# Nanobody mutations against glycine cleavage system H protein

The target was glycine cleavage system H protein from Betaproteobacteria.

Target sequence: MTTVAGHPFPEGLHYLVEHDVWAELADDGTARVGITAMGIALSGEVYMCRPKPVGLAIAQGRAIAVVELAKSIVSVKCPVGGTVVEVNEALADAPEWVHREPYGRGWIARLRLADWAADAPQLVHGAAVEPAMREHARLMQLA

Starting nanobody, numbered sequentially rather than by an antibody scheme: DVQLVESGGGLVQPGGSLRLSCAASESTSNAWYDAWYRQGPGEQRELVAVIRSSGRTNYADSVKGRFTISRDNAKNMVYLLMSNLRPEDTAVYYCNRDGLEPWGQGTQVTVSS

Computed backbone of the complex, before any changes:
């Protein structure tokens, strides 16, 4: 568990740093995706979350979900490209899991990866996570 | 592609009541939630009430105990019953499903003596 600016970043995840999202690769060619704890802290509480439907093809960096905060609607960008094969249906009734357990019950969607080799260079993992997130946290304080 | 049409707004005195209606062109099949929002003069649009597919509801603190969201699935209608209205409730009220565009024209509620 890596911690940056008081926010956890679990080991074994891949991060699309600028969009505050994570991907958890499975051994069957799919990945679960969600929002990082740091991303939630910057955005606030999630009142509604609607993932894109099963069957839809999503490119890396394009919207995988819409979240509604108290006074804004925000697009959640997908860290990987692929086809949606599963959505977290518990979020229809309990969207608060997105901000309460961002790495657990707050996962948003699962995608069958289209081209991992093309997407992986944009992601940060392993030992690179701490310095990348430290710089990201610094930049968000300036914004 | 779902169309939502708001109605039922008007001019009402403080302490009065109104029921807003939201007519949907399609049933709630596959919908996760319907919600009412409002936007006052010079303000950002804010969430007022939500009803989820399970029937679970949530309300903004400013309207708890005064407003009730409900749904009639047979008529494809969502309602907002507003009671004990105050001048600060004056706004254009919008309904929406799942946060999808486009938003409707809304219905004006004006609370004034």
């Amino acid at each position: 568990m890596t911690t940056v600016a008081g926010h956890p970043f679990p080991e074994g995840l891949h991060y699309l740093v600028e969009h505050d999202v994570w991907a958890e690769l499975a051994d069957d060619g799919t990945a679960r995706v969600g929002i990082t704890a740091m991303g939630i802290a910057l955005s606030g509480e999630v009142y509604m979350c609607r993932p894109k439907p099963v069957g839809l093809a999503i490119a890396q960096g394009r919207a995988i979900a819409v979240v509604e905060l108290a006074k804004s609607i925000v697009s959640v960008k997908c860290p990987v490209g692929g086809t949606v094969v599963e959505v977290n249906e518990a979020l229809a009734d309990a969207p608060e899991w997105v901000h309460r357990e961002p790495y657990g019950r707050g996962w948003i969607a699962r995608l069958r990866l289209a081209d991992w080799a093309a997407d992986a260079p944009q992601l940060v993992h392993g030992a690179a996570v701490e310095p990348a997130m430290r710089e990201h946290a610094r930049l968000m304080q300036l914004a | 592609d779902v169309q939502l049409v708001e109605s039922g707004g008007g001019l009402v005195q403080p302490g009065g009541s109104l029921r807003l209606s939201c007519a949907a062109s399609e049933s709630t099949s596959n919908a996760w939630y319907d919600a009412w929002y409002r936007q006052g003069p010079g303000e950002q649009r804010e969430l007022v009430a939500v009803i989820r597919s399970s029937g679970r509801t949530n309300y903004a603190d400013s309207v708890k105990g005064r407003f009730t969201i409900s749904r009639d699935n047979a008529k494809n209608m969502v309602y907002l019953l507003m009671s004990n209205l105050r001048p600060e409730d004056t706004a254009v009220y919008y309904c929406n499903r799942d946060g999808l565009e486009p938003w409707g024209q809304g219905t004006q509620v004006t609370v004034s003596s």

All structures and effects on binding described here were computed, and none was measured in an experiment.

## The CDR loops around the target's Met48

Tyr33Leu + Gly99Asp, in CDR1 and CDR3, was predicted to be very harmful. In the starting nanobody, Tyr33 lay against the target's Met48 and Glu68, and both its side chain and the backbone of Gly99 hydrogen-bonded to Glu68. The variant could not be placed reliably on the target. Leucine lacks tyrosine's hydroxyl, and aspartate would bring negative charge near Glu68, so either mutation could have been responsible. The starting nanobody remained the parent sequence.

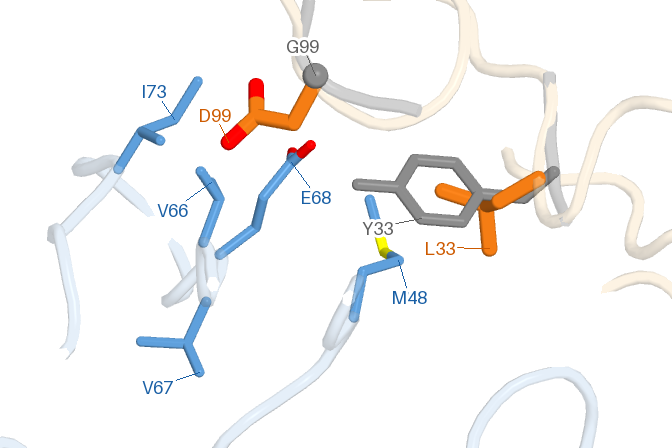
Tyr33Leu + Gly99Asp laid onto the parent's pose near the target's Met48, Val66, Glu68 and Ile73, with old side chains gray, new ones orange and target residues blue. In every panel, a dashed line is a polar contact in that particular model; the description keeps to bonds found in a majority of the models.

With Val50Ile + Arg56His, both in CDR2, the modelled interface deteriorated sharply. The binder's Val50 had touched the target's Met48, while Arg56 had hydrogen-bonded to the backbone of the target's Asp93 and formed a salt bridge with Glu96. No dependable binding pose emerged. Histidine is shorter than arginine and mostly uncharged, and isoleucine might have crowded Met48, but these possibilities could not be separated. Neither mutation was kept.

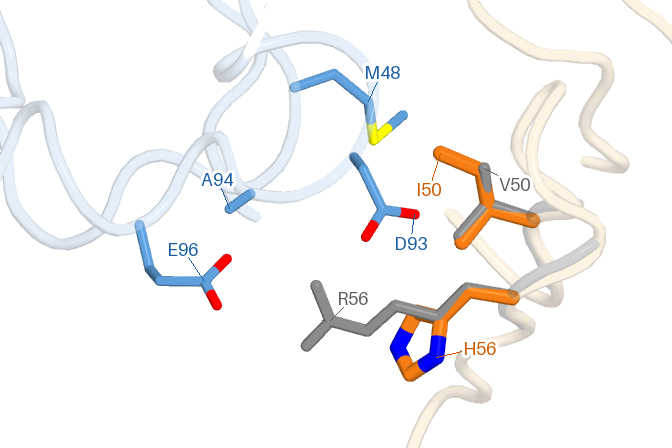
Val50Ile + Arg56His laid onto the parent's pose beside the target's Met48, Asp93 and Glu96.

## CDR2 and the target's helical edge

Ser53Arg in CDR2 improved the modelled interface greatly. Serine had only grazed the target's Ala92. Arginine rested against that residue and reached Glu89, making a salt bridge and a hydrogen bond to its backbone. The binder also gained a backbone hydrogen bond between Ser54 and the target's Asp93, and contact between framework Tyr37 and the target's Glu68. A long, positive side chain appeared well suited to this acidic stretch, and the design became the parent sequence.

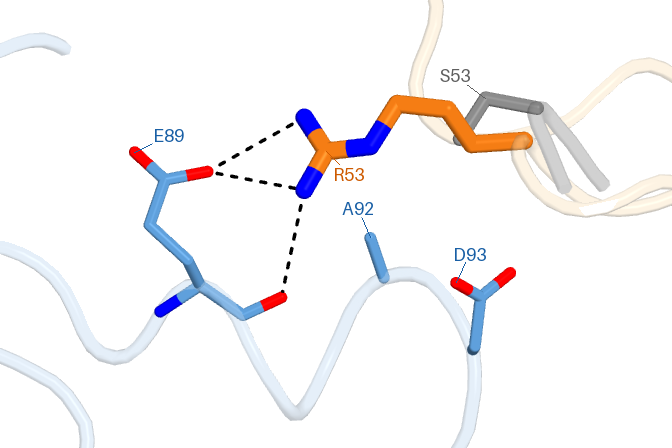
Ser53Arg with the target's Glu89, Ala92 and Asp93.

Next door, Arg52Pro was predicted to do severe harm. The binder's Arg52 had lain along the target's Asp93 and Pro95 and hydrogen-bonded to the backbone of its Tyr47. With proline, the model found no convincing complex. Proline removes both reach and charge and constrains the backbone, so it may also have distorted CDR2. Arg52 stayed.

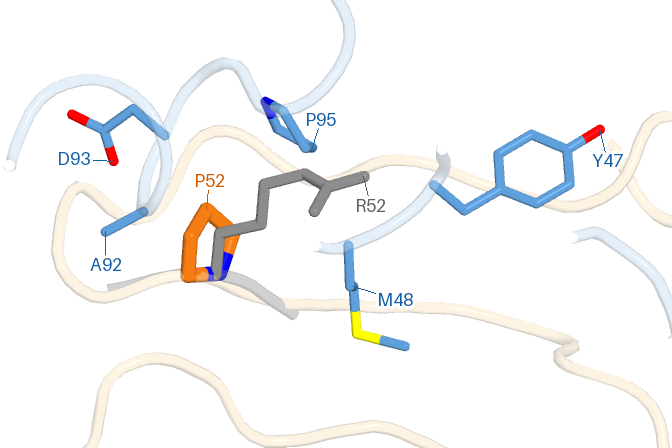
Arg52Pro near the target's Tyr47, Asp93 and Pro95.

## CDR1 and CDR3 over the target's strands

Thr28Ile + Gly99Leu was predicted to be helpful. CDR1 position 28 made no consistent target contact with either side chain. In CDR3, however, Gly99 had by now only brushed the target's Glu68, whereas leucine settled against Met48, Val66, Val67, Glu68 and Ile73. The binder's Tyr33 left Glu68, contacting the target's Cys49 and Arg50 and hydrogen-bonding to the Cys49 backbone, while framework Glu46 lost contact with the target's Lys71. Covering a largely hydrophobic patch was the likeliest source of the gain, although neither mutation was tested alone. Both entered the parent sequence.

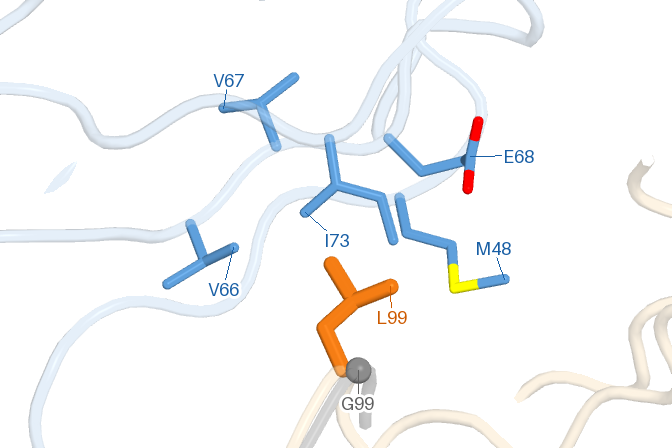
Gly99Leu with the target's Met48, Val66, Val67, Glu68 and Ile73.

The modelled interface deteriorated with Tyr33Lys. In the parent, this CDR1 tyrosine contacted the target's Met48, Cys49, Arg50 and Ala92 and hydrogen-bonded to the backbones of Cys49 and Leu91. Lysine kept only Met48 and added a salt bridge with Glu68. The binder's Asn30, Trp32 and Val50 each lost a contact, while its Glu46 and Asn58 gained contacts with the target's Lys71 and Tyr47, respectively. The new charge pair apparently could not replace the ring and hydroxyl, and the mutation was dropped.

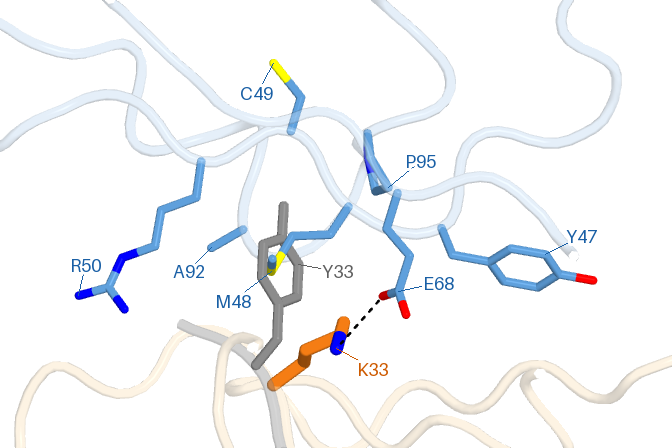
Tyr33Lys among the target's Met48, Cys49, Arg50, Glu68 and Ala92.

Leu99Glu brought a large deterioration in the modelled interface. The binder's glutamate still touched the target's Met48, Val66 and Glu68, but no longer Val67 or Ile73, and its charge sat close to that of Glu68. Repulsion, together with the cost of putting a carboxylate on a greasy surface, probably explained the result. The parent kept Leu99.

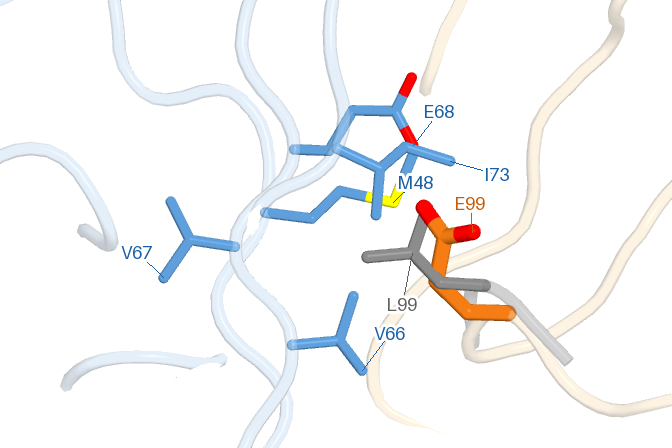
Leu99Glu beside the target's Met48, Val66, Glu68 and Ile73.

Ala35Gly in CDR1 was predicted to be harmless, leaving the interface about the same. Both alanine and glycine made only marginal contact with the target's Met48, suggesting that the methyl group contributed little. With no clear gain, the parent sequence was unchanged.

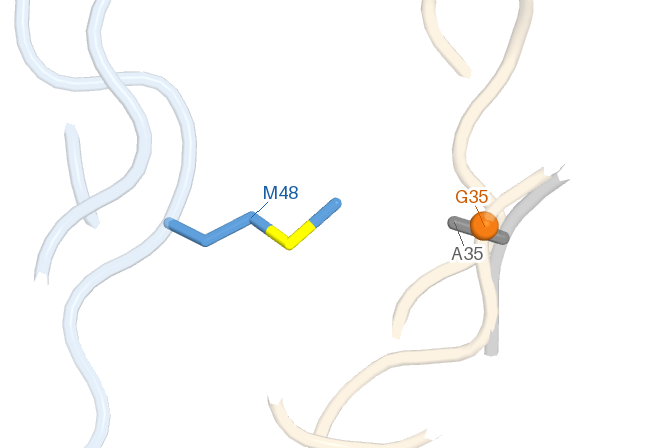
Ala35Gly near the target's Met48.

For Tyr33Met, the prediction was strongly harmful. Methionine touched only the target's Met48, giving up tyrosine's other contacts and both hydrogen bonds. As with lysine, the binder also lost the links from Asn30 to the target's Arg50, from Trp32 to Val87 and from Val50 to Met48. Tyrosine thus seemed to help seat its neighbours, which a flexible hydrophobic chain could not do. Methionine also lacked the salt bridge that may have cushioned the lysine variant. Tyr33 was retained.

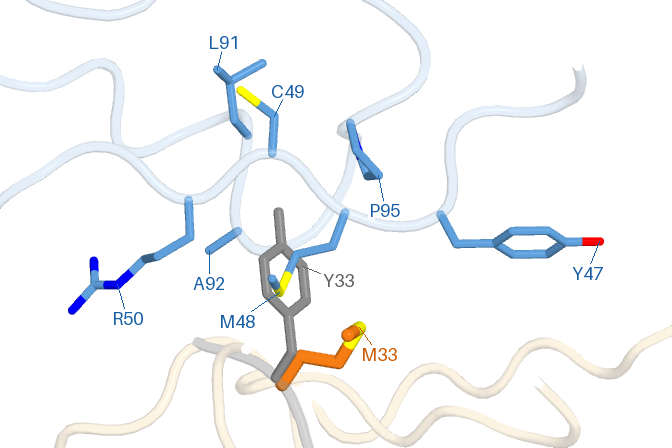
Tyr33Met with the target's Met48, Cys49, Arg50, Leu91 and Ala92.

Under Ala35Gly + Leu99Val, the modelled interface deteriorated markedly. The binder's position 35 still scarcely met the target's Met48. Valine kept leucine's contacts with Val66 and Ile73 but lost Met48, Val67 and Glu68. The binder's Arg52 also exchanged its hydrogen bond to the target's Tyr47 backbone for a salt bridge with Glu96. Since Ala35Gly alone had been neutral, valine was the probable cause: although hydrophobic, it seemed too short to span the patch. The pair was discarded.

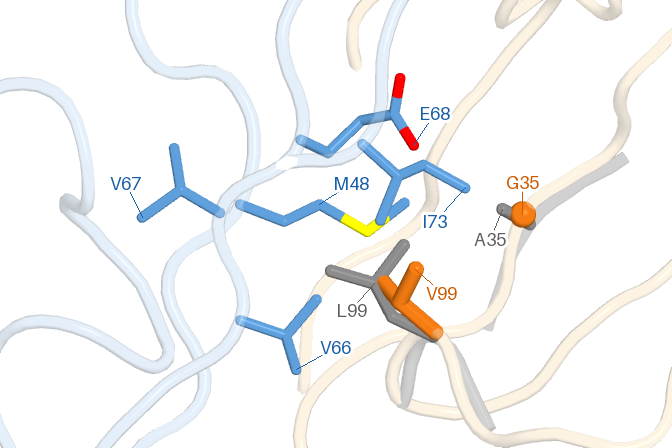
Ala35Gly + Leu99Val against the target's Met48, Val66, Val67, Glu68 and Ile73.

## CDR1 and CDR2 between the target's strands and helices

Trp32Ser in CDR1 was predicted to be highly harmful. Tryptophan had spread across the target's Arg50, Pro51, Val87, Glu89, Leu91 and Ala92, bridging strand and helical residues. With serine, no reliable pose was obtained. A small polar side chain presumably left this broad surface uncovered, and Trp32 remained in the parent.

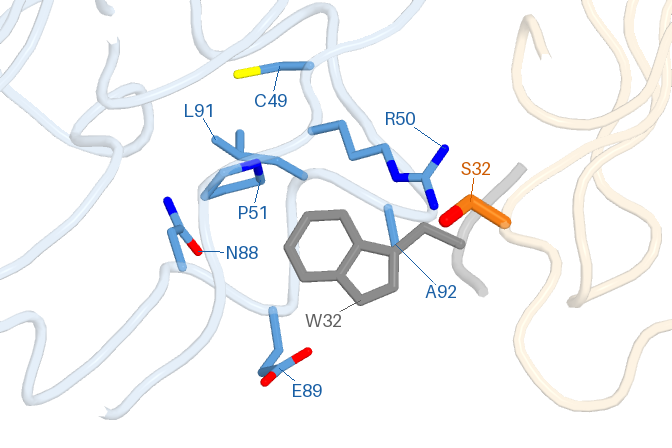
Trp32Ser near the target's Arg50, Pro51, Glu89, Leu91 and Ala92.

Tyr33Trp + Arg53Met made the modelled interface deteriorate. Tryptophan preserved contact with the target's Met48, Cys49 and Arg50, but lost Ala92 and both of tyrosine's hydrogen bonds. Methionine had no lasting target contact, forfeiting arginine's salt bridge with Glu89 and its contact with Ala92. The binder's Val50, Ser54 and Asp98 each lost an interaction, though framework Leu47 gained a backbone hydrogen bond with the target's Ala70. Both mutations removed polar interactions, so the loss could not be assigned to one. Neither was carried forward.

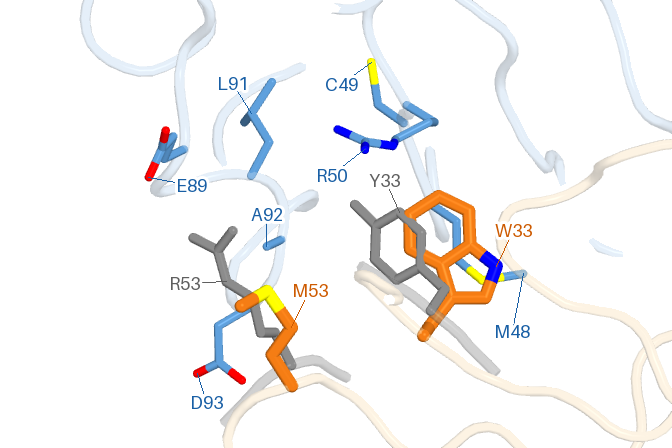
Tyr33Trp + Arg53Met with the target's Met48, Cys49, Arg50, Glu89 and Ala92.

Asn30Gln in CDR1 left the modelled interface essentially unchanged. The binder's Asn30 had made a backbone hydrogen bond with the target's Arg50, while glutamine made no persistent contact. Meanwhile, the binder's Arg53 regained a hydrogen bond to the backbone of the target's Glu89. Either the lost bond mattered little or the two changes offset each other. The parent kept Asn30.

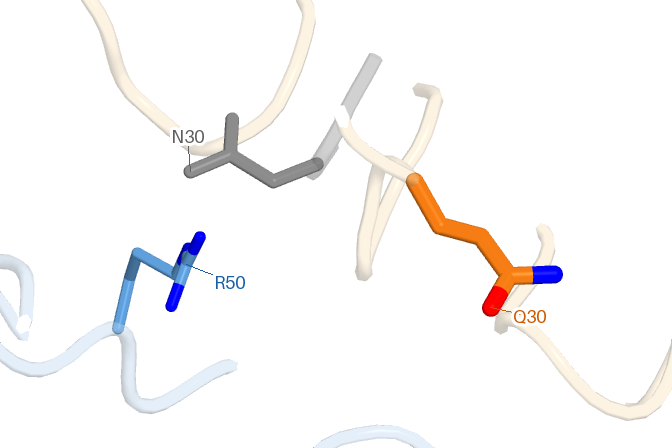
Asn30Gln beside the target's Arg50.

The modelled interface improved with Arg52Lys in CDR2. Lysine maintained arginine's contacts with the target's Asp93 and Pro95 but gave up the hydrogen bond to its Tyr47 backbone. Framework Leu47 of the binder gained contact with the target's Ala70, including a hydrogen bond between their backbones. Lysine, unlike proline, preserved length and positive charge, and its slimmer tip may have let the framework settle closer, though the local contacts alone did not explain the gain. This design became the parent sequence.

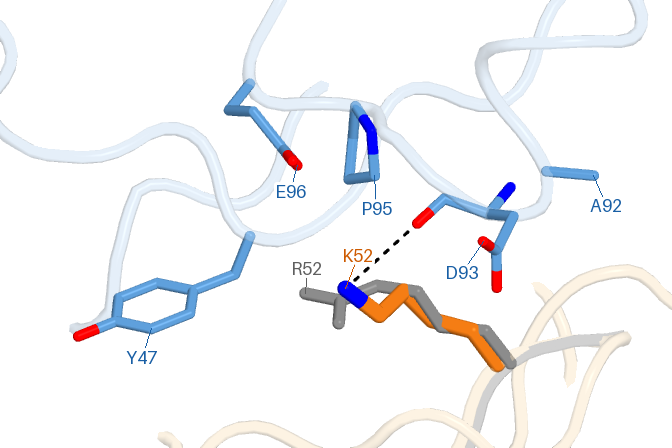
Arg52Lys with the target's Tyr47, Asp93, Pro95 and Glu96.

Trp32Asn + Ala35Leu, both in CDR1, was predicted to be severely harmful. The pair replaced the large ring spanning the target's Pro51, Val87 and Leu91 and enlarged a residue that had hardly reached Met48. The resulting complex was too uncertain to assign contacts. Losing tryptophan was a plausible cause, given the serine result, but crowding by leucine could not be excluded. The parent sequence stood.

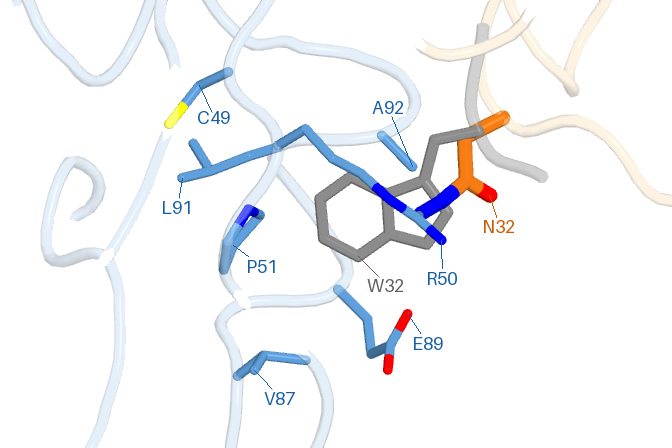
Trp32Asn near the target's Arg50, Pro51, Val87, Leu91 and Ala92.

## The whole interface

The best design carried Thr28Ile + Arg52Lys + Ser53Arg + Gly99Leu. Its interface was modelled with confidence and was predicted to be far better than that of the starting nanobody.

Best sequence: DVQLVESGGGLVQPGGSLRLSCAASESISNAWYDAWYRQGPGEQRELVAVIKRSGRTNYADSVKGRFTISRDNAKNMVYLLMSNLRPEDTAVYYCNRDLLEPWGQGTQVTVSS

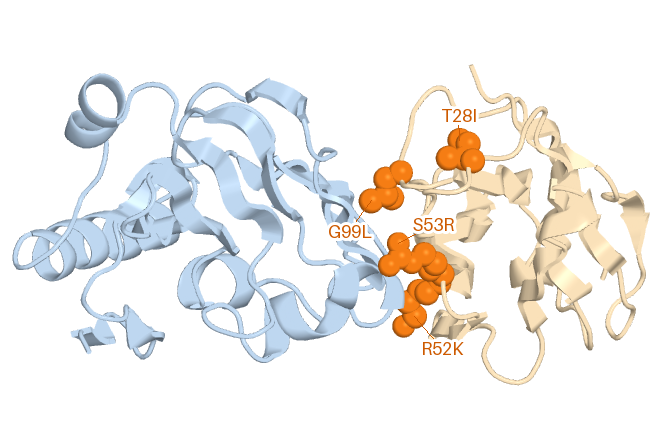
The whole final complex, with the target pale blue, the binder pale orange and side chains that differ from the start shown as orange spheres.

The predictions favored an interface built on binder positions 32, 33 and 99. Position 32 called for tryptophan's broad ring over the target's Pro51, Val87 and Leu91. Position 33 did best with tyrosine, combining ring contacts with hydrogen bonds to the target's backbone. Position 99 suited leucine, hydrophobic and long enough to cover the target's Met48, Val66, Val67 and Ile73.

Along the target's acidic Glu89, Asp93 and Glu96, the predictions favored long, positive CDR2 side chains: Lys52, Arg53 and probably Arg56, which was never mutated alone. The binder's Asp98 paired with the target's Arg50, and framework Tyr37, Glu46, Leu47 and Trp103 added contacts, though none of these was varied. Gln30 and Gly35 were each tolerated.

The changes to avoid, according to the predictions, were small polar residues at 32, flexible replacements for Tyr33, proline at 52, and either a shorter hydrophobic side chain at 99 or an acidic one beside the target's Glu68.